Designing a minibinder against a DUF1828 protein

The target, a DUF1828 domain-containing protein from Planctomycetota, or possibly one domain of it: MSNTQTQFIRLVDDLIENVKTWAEPVGWTTKLYPKRMRASDRSIFEISALYLQKGPTRVLLDPVAYDVPGADAAVDLYLMPTYEDLASLYFRENQWMIHYSFSDDTLAESFNEPDTLSLDEKSLVRVLDSIAAHATPSV

The starting binder, 75 residues long: MLTARERAFLDAIRAFRRLRRRYREGDLERAAREFRRLFARLSEEDRELFIRKMTGLHPGPEQEETEAILRLVLN

Predicted structure:
């Protein structure tokens, strides 16, 4: 198992632990979801993803890539069941960053935009609240 | 601070995720134009890296879908 692969698994496990700690007190139920990915040597490895549920809103935290330019790890937040990609999480410079984007044409499509934040309790909860509002708009 | 290379790579990843969603919904024209624009900003080396990473990391049906989308929009 490569050093970057081992780091990726640990980074995602640490992210999941933090996300659970931040989201559960504000009403999200969480459940681990194992998935398989392929390493550069073509071997298959297991990594955790996370389901989050609050009322009718279901979100999948899904590890998608590692060891790419700009990110040691890349993880998506999908609105389920349609897999709508509403936020991206990237580990770089020894911290997680969160970049969110919705179907609004005015949202940033570049990591130069001001809607990329350091990931912490406040930014995660804000993004989850925005996803829930997006999923259940007012009538 | 992201370098220009890093920004271009992450922007291409984001654009590809939007493209994949639109492909599943059957309405990909705008997302494909956006993806092609951002993908063209990558160096030849990084375009090859992008294809290798995006097709290589997720075995089975997801790999096949990624390959199909890239073939459709880059050819």
């Amino acid at each position: 198992m490569s050093n970057t692969q081992t780091q990726f698994i640990r980074l995602v496990d640490d992210l999941i632990e933090n996300v659970k700690t931040w989201a559960e007190p504000v009403g999200w139920t969480t459940k681990l979801y194992p998935k398989r990915m392929r390493a550069s040597d073509r071997s298959i490895f297991e990594i955790s993803a996370l389901y989050l549920q609050k009322g009718p809103t279901r979100v999948l935290l899904d590890p998608v890539a590692y060891d790419v330019p700009g990110a040691d790890a890349a993880v998506d937040l999908y609105l389920m069941p349609t897999y709508e990609d509403l936020a991206s999480l990237y580990f770089r410079e020894n911290q997680w960053m969160i970049h969110y984007s919705f179907s609004d044409d005015t949202l940033a499509e570049s990591f130069n935009e001001p809607d990329t934040l350091s990931l912490d309790e406040k930014s995660l909860v804000r993004v989850l609240d925005s996803i829930a509002a997006h999923a259940t708009p007012s009538v | 601070m992201l370098t220009a290379r890093e920004r271009a790579f992450l922007d291409a990843i984001r654009a590809f995720r939007r493209l994949r969603r639109r492909y599943r919904e059957g309405d990909l024209e705008r997302a494909a134009r956006e993806f092609r624009r951002l993908f063209a900003r990558l160096s030849e080396e990084d375009r090859e890296l992008f294809i290798r990473k995006m097709t290589g990391l997720h075995p089975g049906p997801e790999q096949e879908e990624t390959e199909a989308i890239l073939r459709l929009v880059l050819n």

The site spans several target strands, carrying Arg38, Val64, Asp76, Tyr90 and Arg92, and neighboring loops, carrying Val68, Pro69, Gly70 and Phe111. The binder meets it mainly through helix 1, helix 3 and the loop after helix 3. All structures and changes in binding here are predictions, not measurements.

Each variant is compared with its parent, the best design so far. Substitutions are always in the binder, and the residues they touch belong to the target.

Q: Met1 grazes Arg92, Leu57 lies against Met37, Ala65 and Tyr66, and Pro59 against Met37, Arg38 and Ile44. What happens with Met1 to Gly, Leu57 to Gln and Pro59 to Ala?

A: Computed binding goes up, and this variant becomes the parent. Gln57 keeps a backbone hydrogen bond with Arg38 and adds a bond to Tyr66's backbone. Gly1 bonds through its backbone to Arg92, while Ala59 makes only light contact. Glutamine may suit exposed target backbone better than leucine, though the credit is shared.

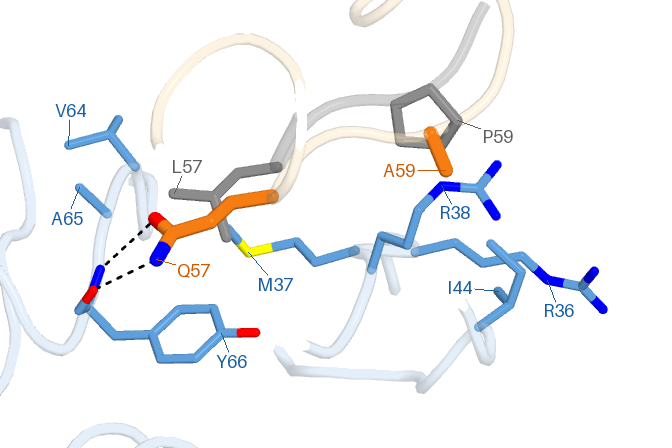
Leu57 to Gln and Pro59 to Ala near the target's Met37, Arg38 and Tyr66, with old side chains gray, new ones orange and target residues blue. In every panel, a dashed line is a polar contact in that particular model; the description keeps to bonds found in a majority of the models.

Q: Leu2 rests on Arg92. Lys53 pairs with Asp67, bonds to its backbone and leans on Val68. What follows from Leu2 to Gln and Lys53 to Pro?

A: Computed binding drops sharply, and no reliable pose emerges. Proline lacks a backbone NH and may disrupt helix 3, although Gln2 could also contribute.

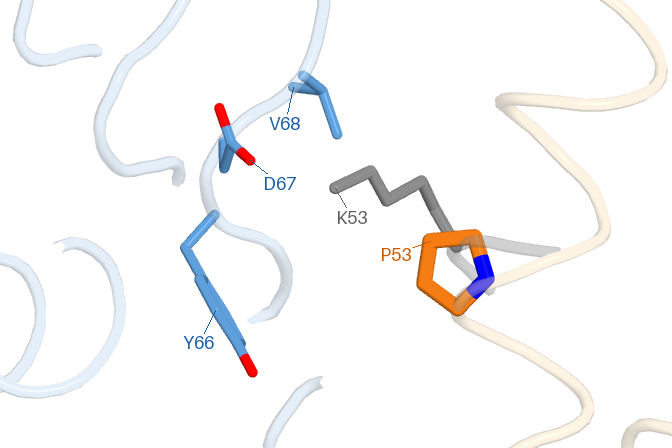
Lys53 to Pro, overlaid on the parent's pose beside the target's Tyr66, Asp67 and Val68.

Q: Ile13 touches Val68, Arg18 forms a salt bridge with Asp85, and Leu38 has no lasting partner. How do Ile13 to Ala, Arg18 to Tyr and Leu38 to Arg fare?

A: Computed binding goes down. Ala13 no longer reaches the target, Tyr18 settles against Leu86 and Leu107, and Arg38 of the binder finds no partner. The new packing probably fails to repay the lost hydrophobic contact and charge pair.

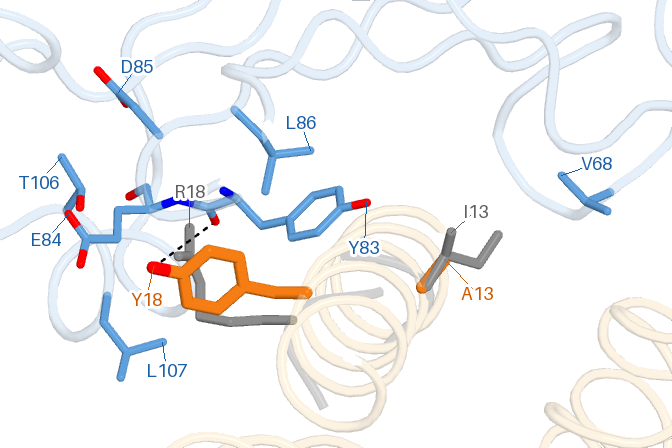
Arg18 to Tyr and Ile13 to Ala, with the target's Val68, Asp85, Leu86 and Leu107.

Q: Phe9 sits on Val68 and Pro69, and Ala59 brushes Arg36, Met37, Arg38 and Ile44. What of Phe9 to Tyr with Ala59 to Val?

A: There is a large fall in computed binding. Tyr9 keeps the same partners and Val59 packs more closely, but the binder's Ile13 and Lys53 lose contacts. A hydroxyl may be costly on this nonpolar patch, or branched valine may strain the binder's loop.

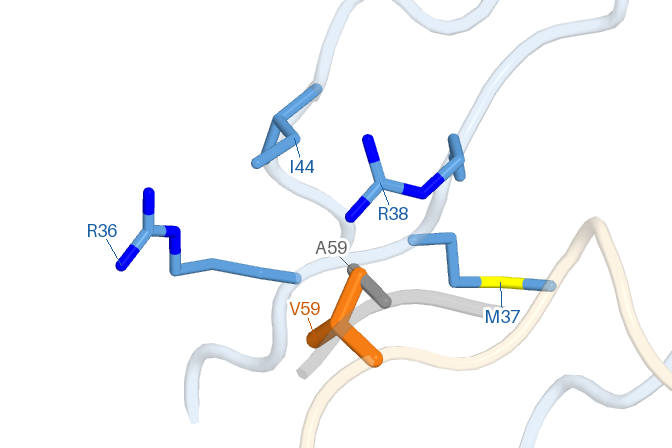
Ala59 to Val beside the target's Arg36, Met37, Arg38 and Ile44.

Q: Arg5 lies against Pro69, while Leu38 has no regular target contact. What do Arg5 to Gly and Leu38 to Phe do?

A: Computed binding holds level, so the parent stays. Gly5 gives up Pro69, and Phe38 just reaches Ser110. The arginine seems dispensable, unless small gains elsewhere mask its loss.

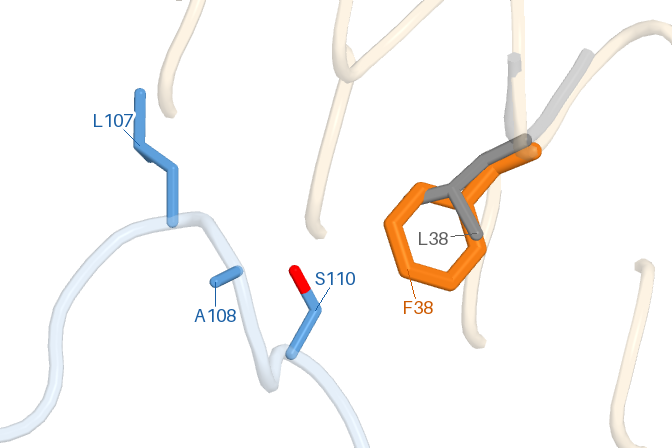
Leu38 to Phe near the target's Leu107, Ala108 and Ser110.

Q: Arg17 touches Val64 and pairs with Asp76, while Arg20 skims Tyr78. What comes of Arg17 to Thr and Arg20 to Leu?

A: Computed binding rises, giving a new parent. The pose shifts, Thr17 hydrogen-bonds to Asp76 and packs against Leu86, and Leu20 stays clear of the target. The binder's Leu10 and Asp11 gain contacts with Phe111. Shorter side chains may let helix 1 sit better while still giving Asp76 a polar partner.

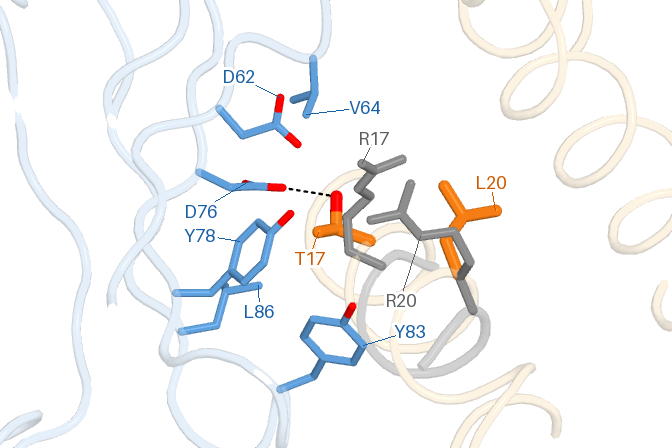
Arg17 to Thr and Arg20 to Leu, with the target's Val64, Asp76, Tyr78 and Leu86.

Q: Leu10 nestles against Gly70, Tyr90 and Phe111, Ile13 meets Val68, and Glu25 grazes Pro81, Thr82 and Tyr83. What is the effect of Leu10 to Lys, Ile13 to Phe and Glu25 to Gln?

A: Computed binding falls steeply, with no dependable placement of the binder. Lys10 would bring charge into a hydrophobic patch, and Phe13 may be too bulky. Either could explain the loss.

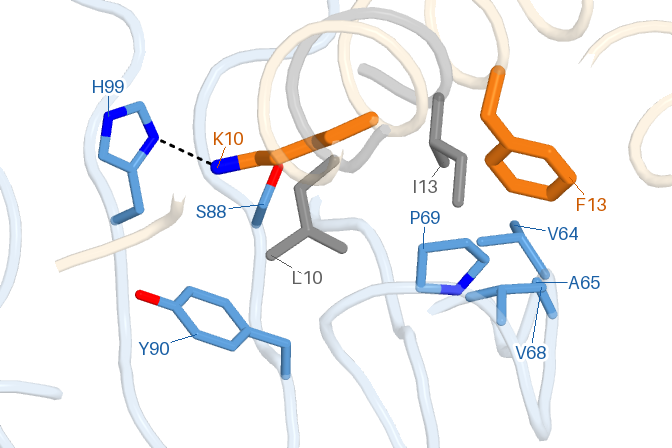
Leu10 to Lys and Ile13 to Phe, with the target's Val68, Pro69 and Tyr90.

Q: Leu2 contacts Arg92 and Phe111, Ile13 contacts Val68, and Pro61 has no partner. What about Leu2 to Phe, Ile13 to Leu and Pro61 to Lys?

A: Up goes computed binding, and all three are carried forward. Phe2 lies on Arg92, Leu13 meets Ala65, and Lys61 makes no lasting contact. The binder's Thr17 now touches Val64, and its Arg21 packs against Asp76. An aromatic ring can pair well with arginine, and leucine may fit position 13 better, but neither is tested alone.

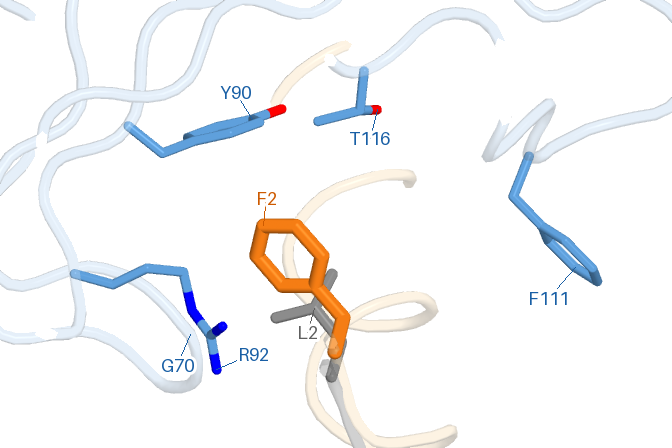
Leu2 to Phe among the target's Tyr90, Arg92 and Phe111.

Q: Gly56 lightly touches Arg38 and Ala39, and Gln63 hydrogen-bonds to Arg38. What results from Gly56 to Glu and Gln63 to Glu?

A: Computed binding declines. Glu56 meets Ser40, and Glu63 forms salt bridges with Arg38 and Arg42, so the contacts do not explain the result. Glycine may permit a backbone turn at the end of helix 3 that glutamate adopts poorly.

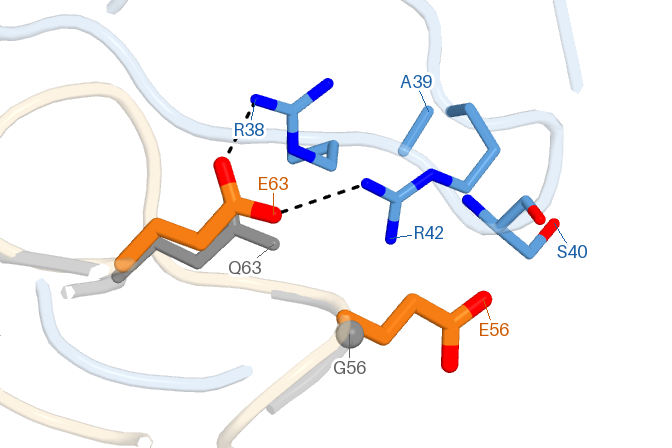
Gly56 to Glu and Gln63 to Glu near the target's Arg38, Ser40 and Arg42.

Q: Arg5 rests on Pro69, and Arg22 brushes Thr82 and Glu84. How does computed binding respond to Arg5 to Gln and Arg22 to Glu?

A: It goes down a long way. Gln5 only skims Pro69, Glu22 loses touch with the target, and the binder's Glu62 loses its salt bridge to Lys35. Since glycine was tolerated at position 5, the likelier cause is a negative charge near the target's Glu84.

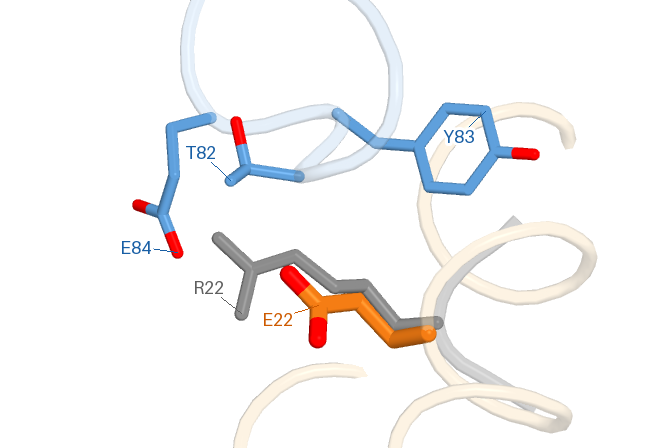
Arg22 to Glu beside the target's Thr82, Tyr83 and Glu84.

Q: Arg22 still brushes Thr82 and Glu84, Glu34 has no partner, and Lys53 engages Asp67 and Val68. What happens with Arg22 to His, Glu34 to Asp and Lys53 to Val?

A: Computed binding is essentially unchanged, and the parent is kept. His22 stays in light contact, Asp34 grazes Leu107, and Val53 keeps Val68 but loses Asp67. Neither positive charge appears essential here, suggesting that proline at 53 and glutamate at 22 were liabilities in themselves.

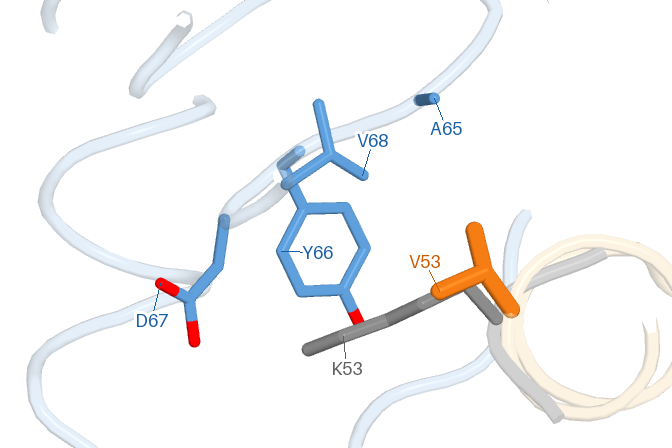
Lys53 to Val beside the target's Asp67 and Val68.

Q: Leu10 packs against Gly70 and Tyr90, Asp11 against Phe111, and Glu62 pairs with Lys35. What follows from Leu10 to Asn, Asp11 to Trp and Glu62 to Gly?

A: Computed binding suffers a large drop. Asn10 bonds to Pro69's backbone and touches Phe111, Trp11 spreads from Leu107 to Phe111, and Gly62 touches nothing steadily. The binder's Arg21 also loses Asp76. Tryptophan's broad contact apparently cannot offset the lost leucine packing and salt bridges, and it may itself displace the helix.

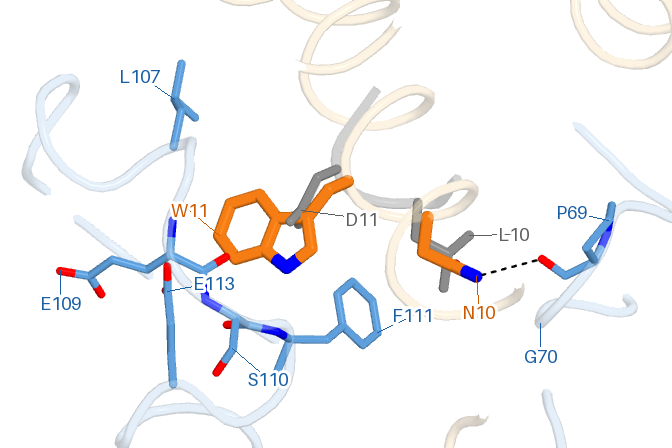
Asp11 to Trp and Leu10 to Asn, with the target's Pro69, Gly70, Leu107 and Phe111.

Q: Glu25 skims Pro81 and Tyr83, while Glu67 makes no lasting contact. What do Glu25 to Gln and Glu67 to Leu bring?

A: Computed binding improves, and this is the next parent. Gln25 hydrogen-bonds to Thr82's backbone and packs against Tyr83, while Leu67 stays off the target. A neutral amide plausibly suits this acidic loop, though Leu67 may help indirectly. The earlier loss with Gln25 therefore probably came from Lys10 or Phe13.

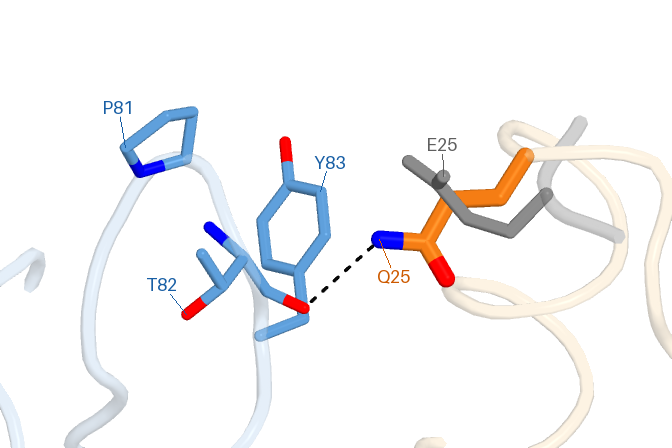
Glu25 to Gln beside the target's Pro81, Thr82 and Tyr83.

Q: His58 just touches Arg38 and Val64, and neither Thr66 nor Ala68 has a target partner. What of His58 to Ser, Thr66 to Val and Ala68 to Glu?

A: Computed binding hardly moves, and none is retained. Ser58 bonds through its backbone to Arg38, while the other two remain out of contact. These side chains seem to contribute little.

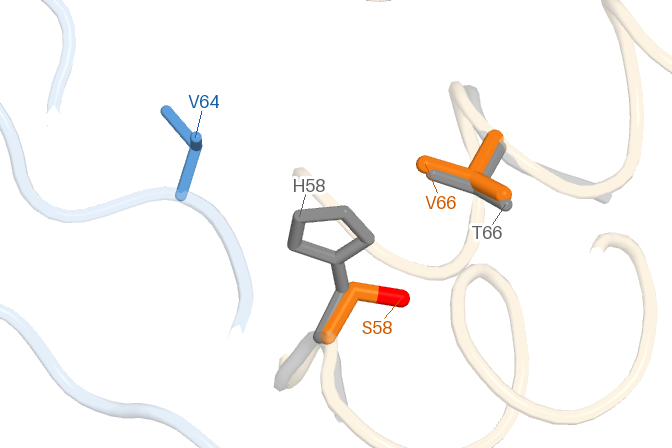
His58 to Ser and Thr66 to Val near the target's Val64.

Q: Gly1 grazes Arg92, and Asp11 grazes Phe111. How do Gly1 to Gln and Asp11 to Lys fare?

A: No real change in computed binding appears, so the parent stands. Gln1 makes a backbone hydrogen bond to Arg92, and Lys11 lies on Phe111. Tolerance of a charge reversal suggests that position 11 is peripheral.

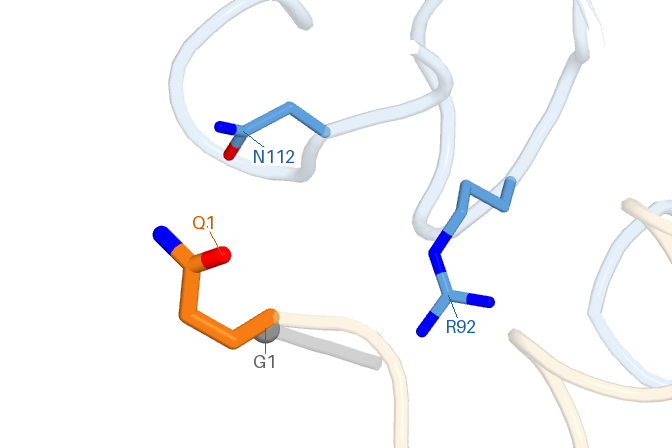
Gly1 to Gln near the target's Arg92 and Asn112.

Q: Glu6 lies against Pro69 and Gly70 and pairs with Arg92. Arg18 brushes Leu107, and Glu62 pairs with Lys35 while sitting near the target's Asp62. What comes of Glu6 to Tyr, Arg18 to Lys and Glu62 to Ile?

A: Computed binding plunges, and the pose becomes uncertain. Removing the acidic partners of Arg92 and Lys35 probably matters more than the mild change at 18, and tyrosine may also crowd the target's loop.

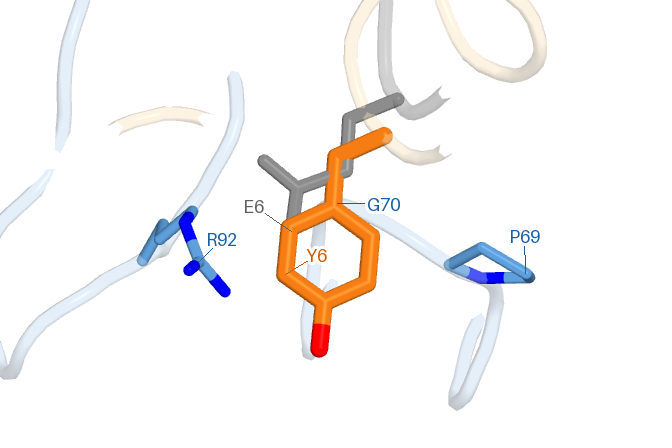
Glu6 to Tyr with the target's Pro69, Gly70 and Arg92.

Q: Phe2 contacts Arg92 and Phe111, and Lys53 engages Asp67 and Val68. What is the effect of Phe2 to Tyr and Lys53 to His?

A: Computed binding goes down heavily. Tyr2 hydrogen-bonds to His99, while the binder's Arg14 loses its contact there. His53 keeps Val68 and the bond to Asp67's backbone, but not the salt bridge. Valine lost that bridge without penalty, so the cause more likely lies in the added hydroxyl or the fit of histidine's ring.

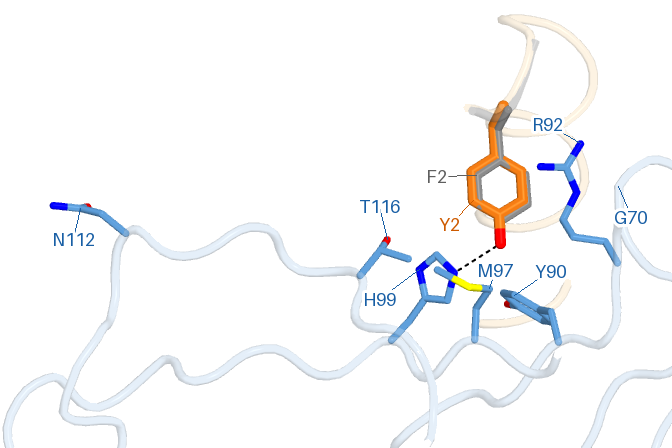
Phe2 to Tyr among the target's Tyr90, Arg92 and His99.

The best design is the parent that gained Gln25 and Leu67. Its computed binding is far above the start's, and its interface is confidently modelled. It also carries Gly1, Phe2, Leu13, Thr17, Leu20, Gln57, Ala59 and Lys61.

Its sequence: GFTARERAFLDALRAFTRLLRRYRQGDLERAAREFRRLFARLSEEDRELFIRKMTGQHAGKEQEETLAILRLVLN

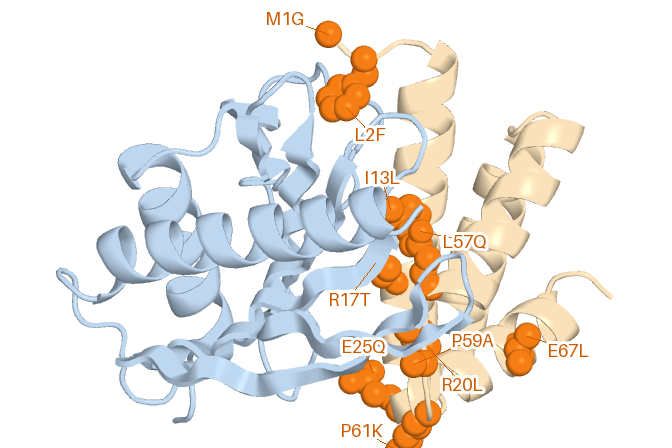
The final complex, with the target pale blue, the binder pale orange and side chains that differ from the start as orange spheres.

Because substitutions came in groups, the roles of single positions are inferred. The predictions favor a nonpolar face on binder helix 1: Phe2 on the target's Arg92 and Phe111, Phe9 on Val68 and Pro69, Leu10 on Gly70 and Tyr90, and Leu13 on Ala65.

Around that face they favor matched polar partners. The binder's Glu6 and Glu62 pair with the target's Arg92 and Lys35, and its Thr17 and Arg21 engage Asp76. Glutamines at 25 and 57 bond to target backbone, while lysine or valine at 53 covers Val68.

The predictions argue against polar residues at binder position 10, very small or bulky ones at 13, added hydroxyls at 2 and 9, and acids facing the target's Glu84 loop. They also favor keeping proline out of helix 3 and leaving the binder's Gly56 and Ala59 small. Extra contacts alone, even salt bridges, do not reliably raise computed binding.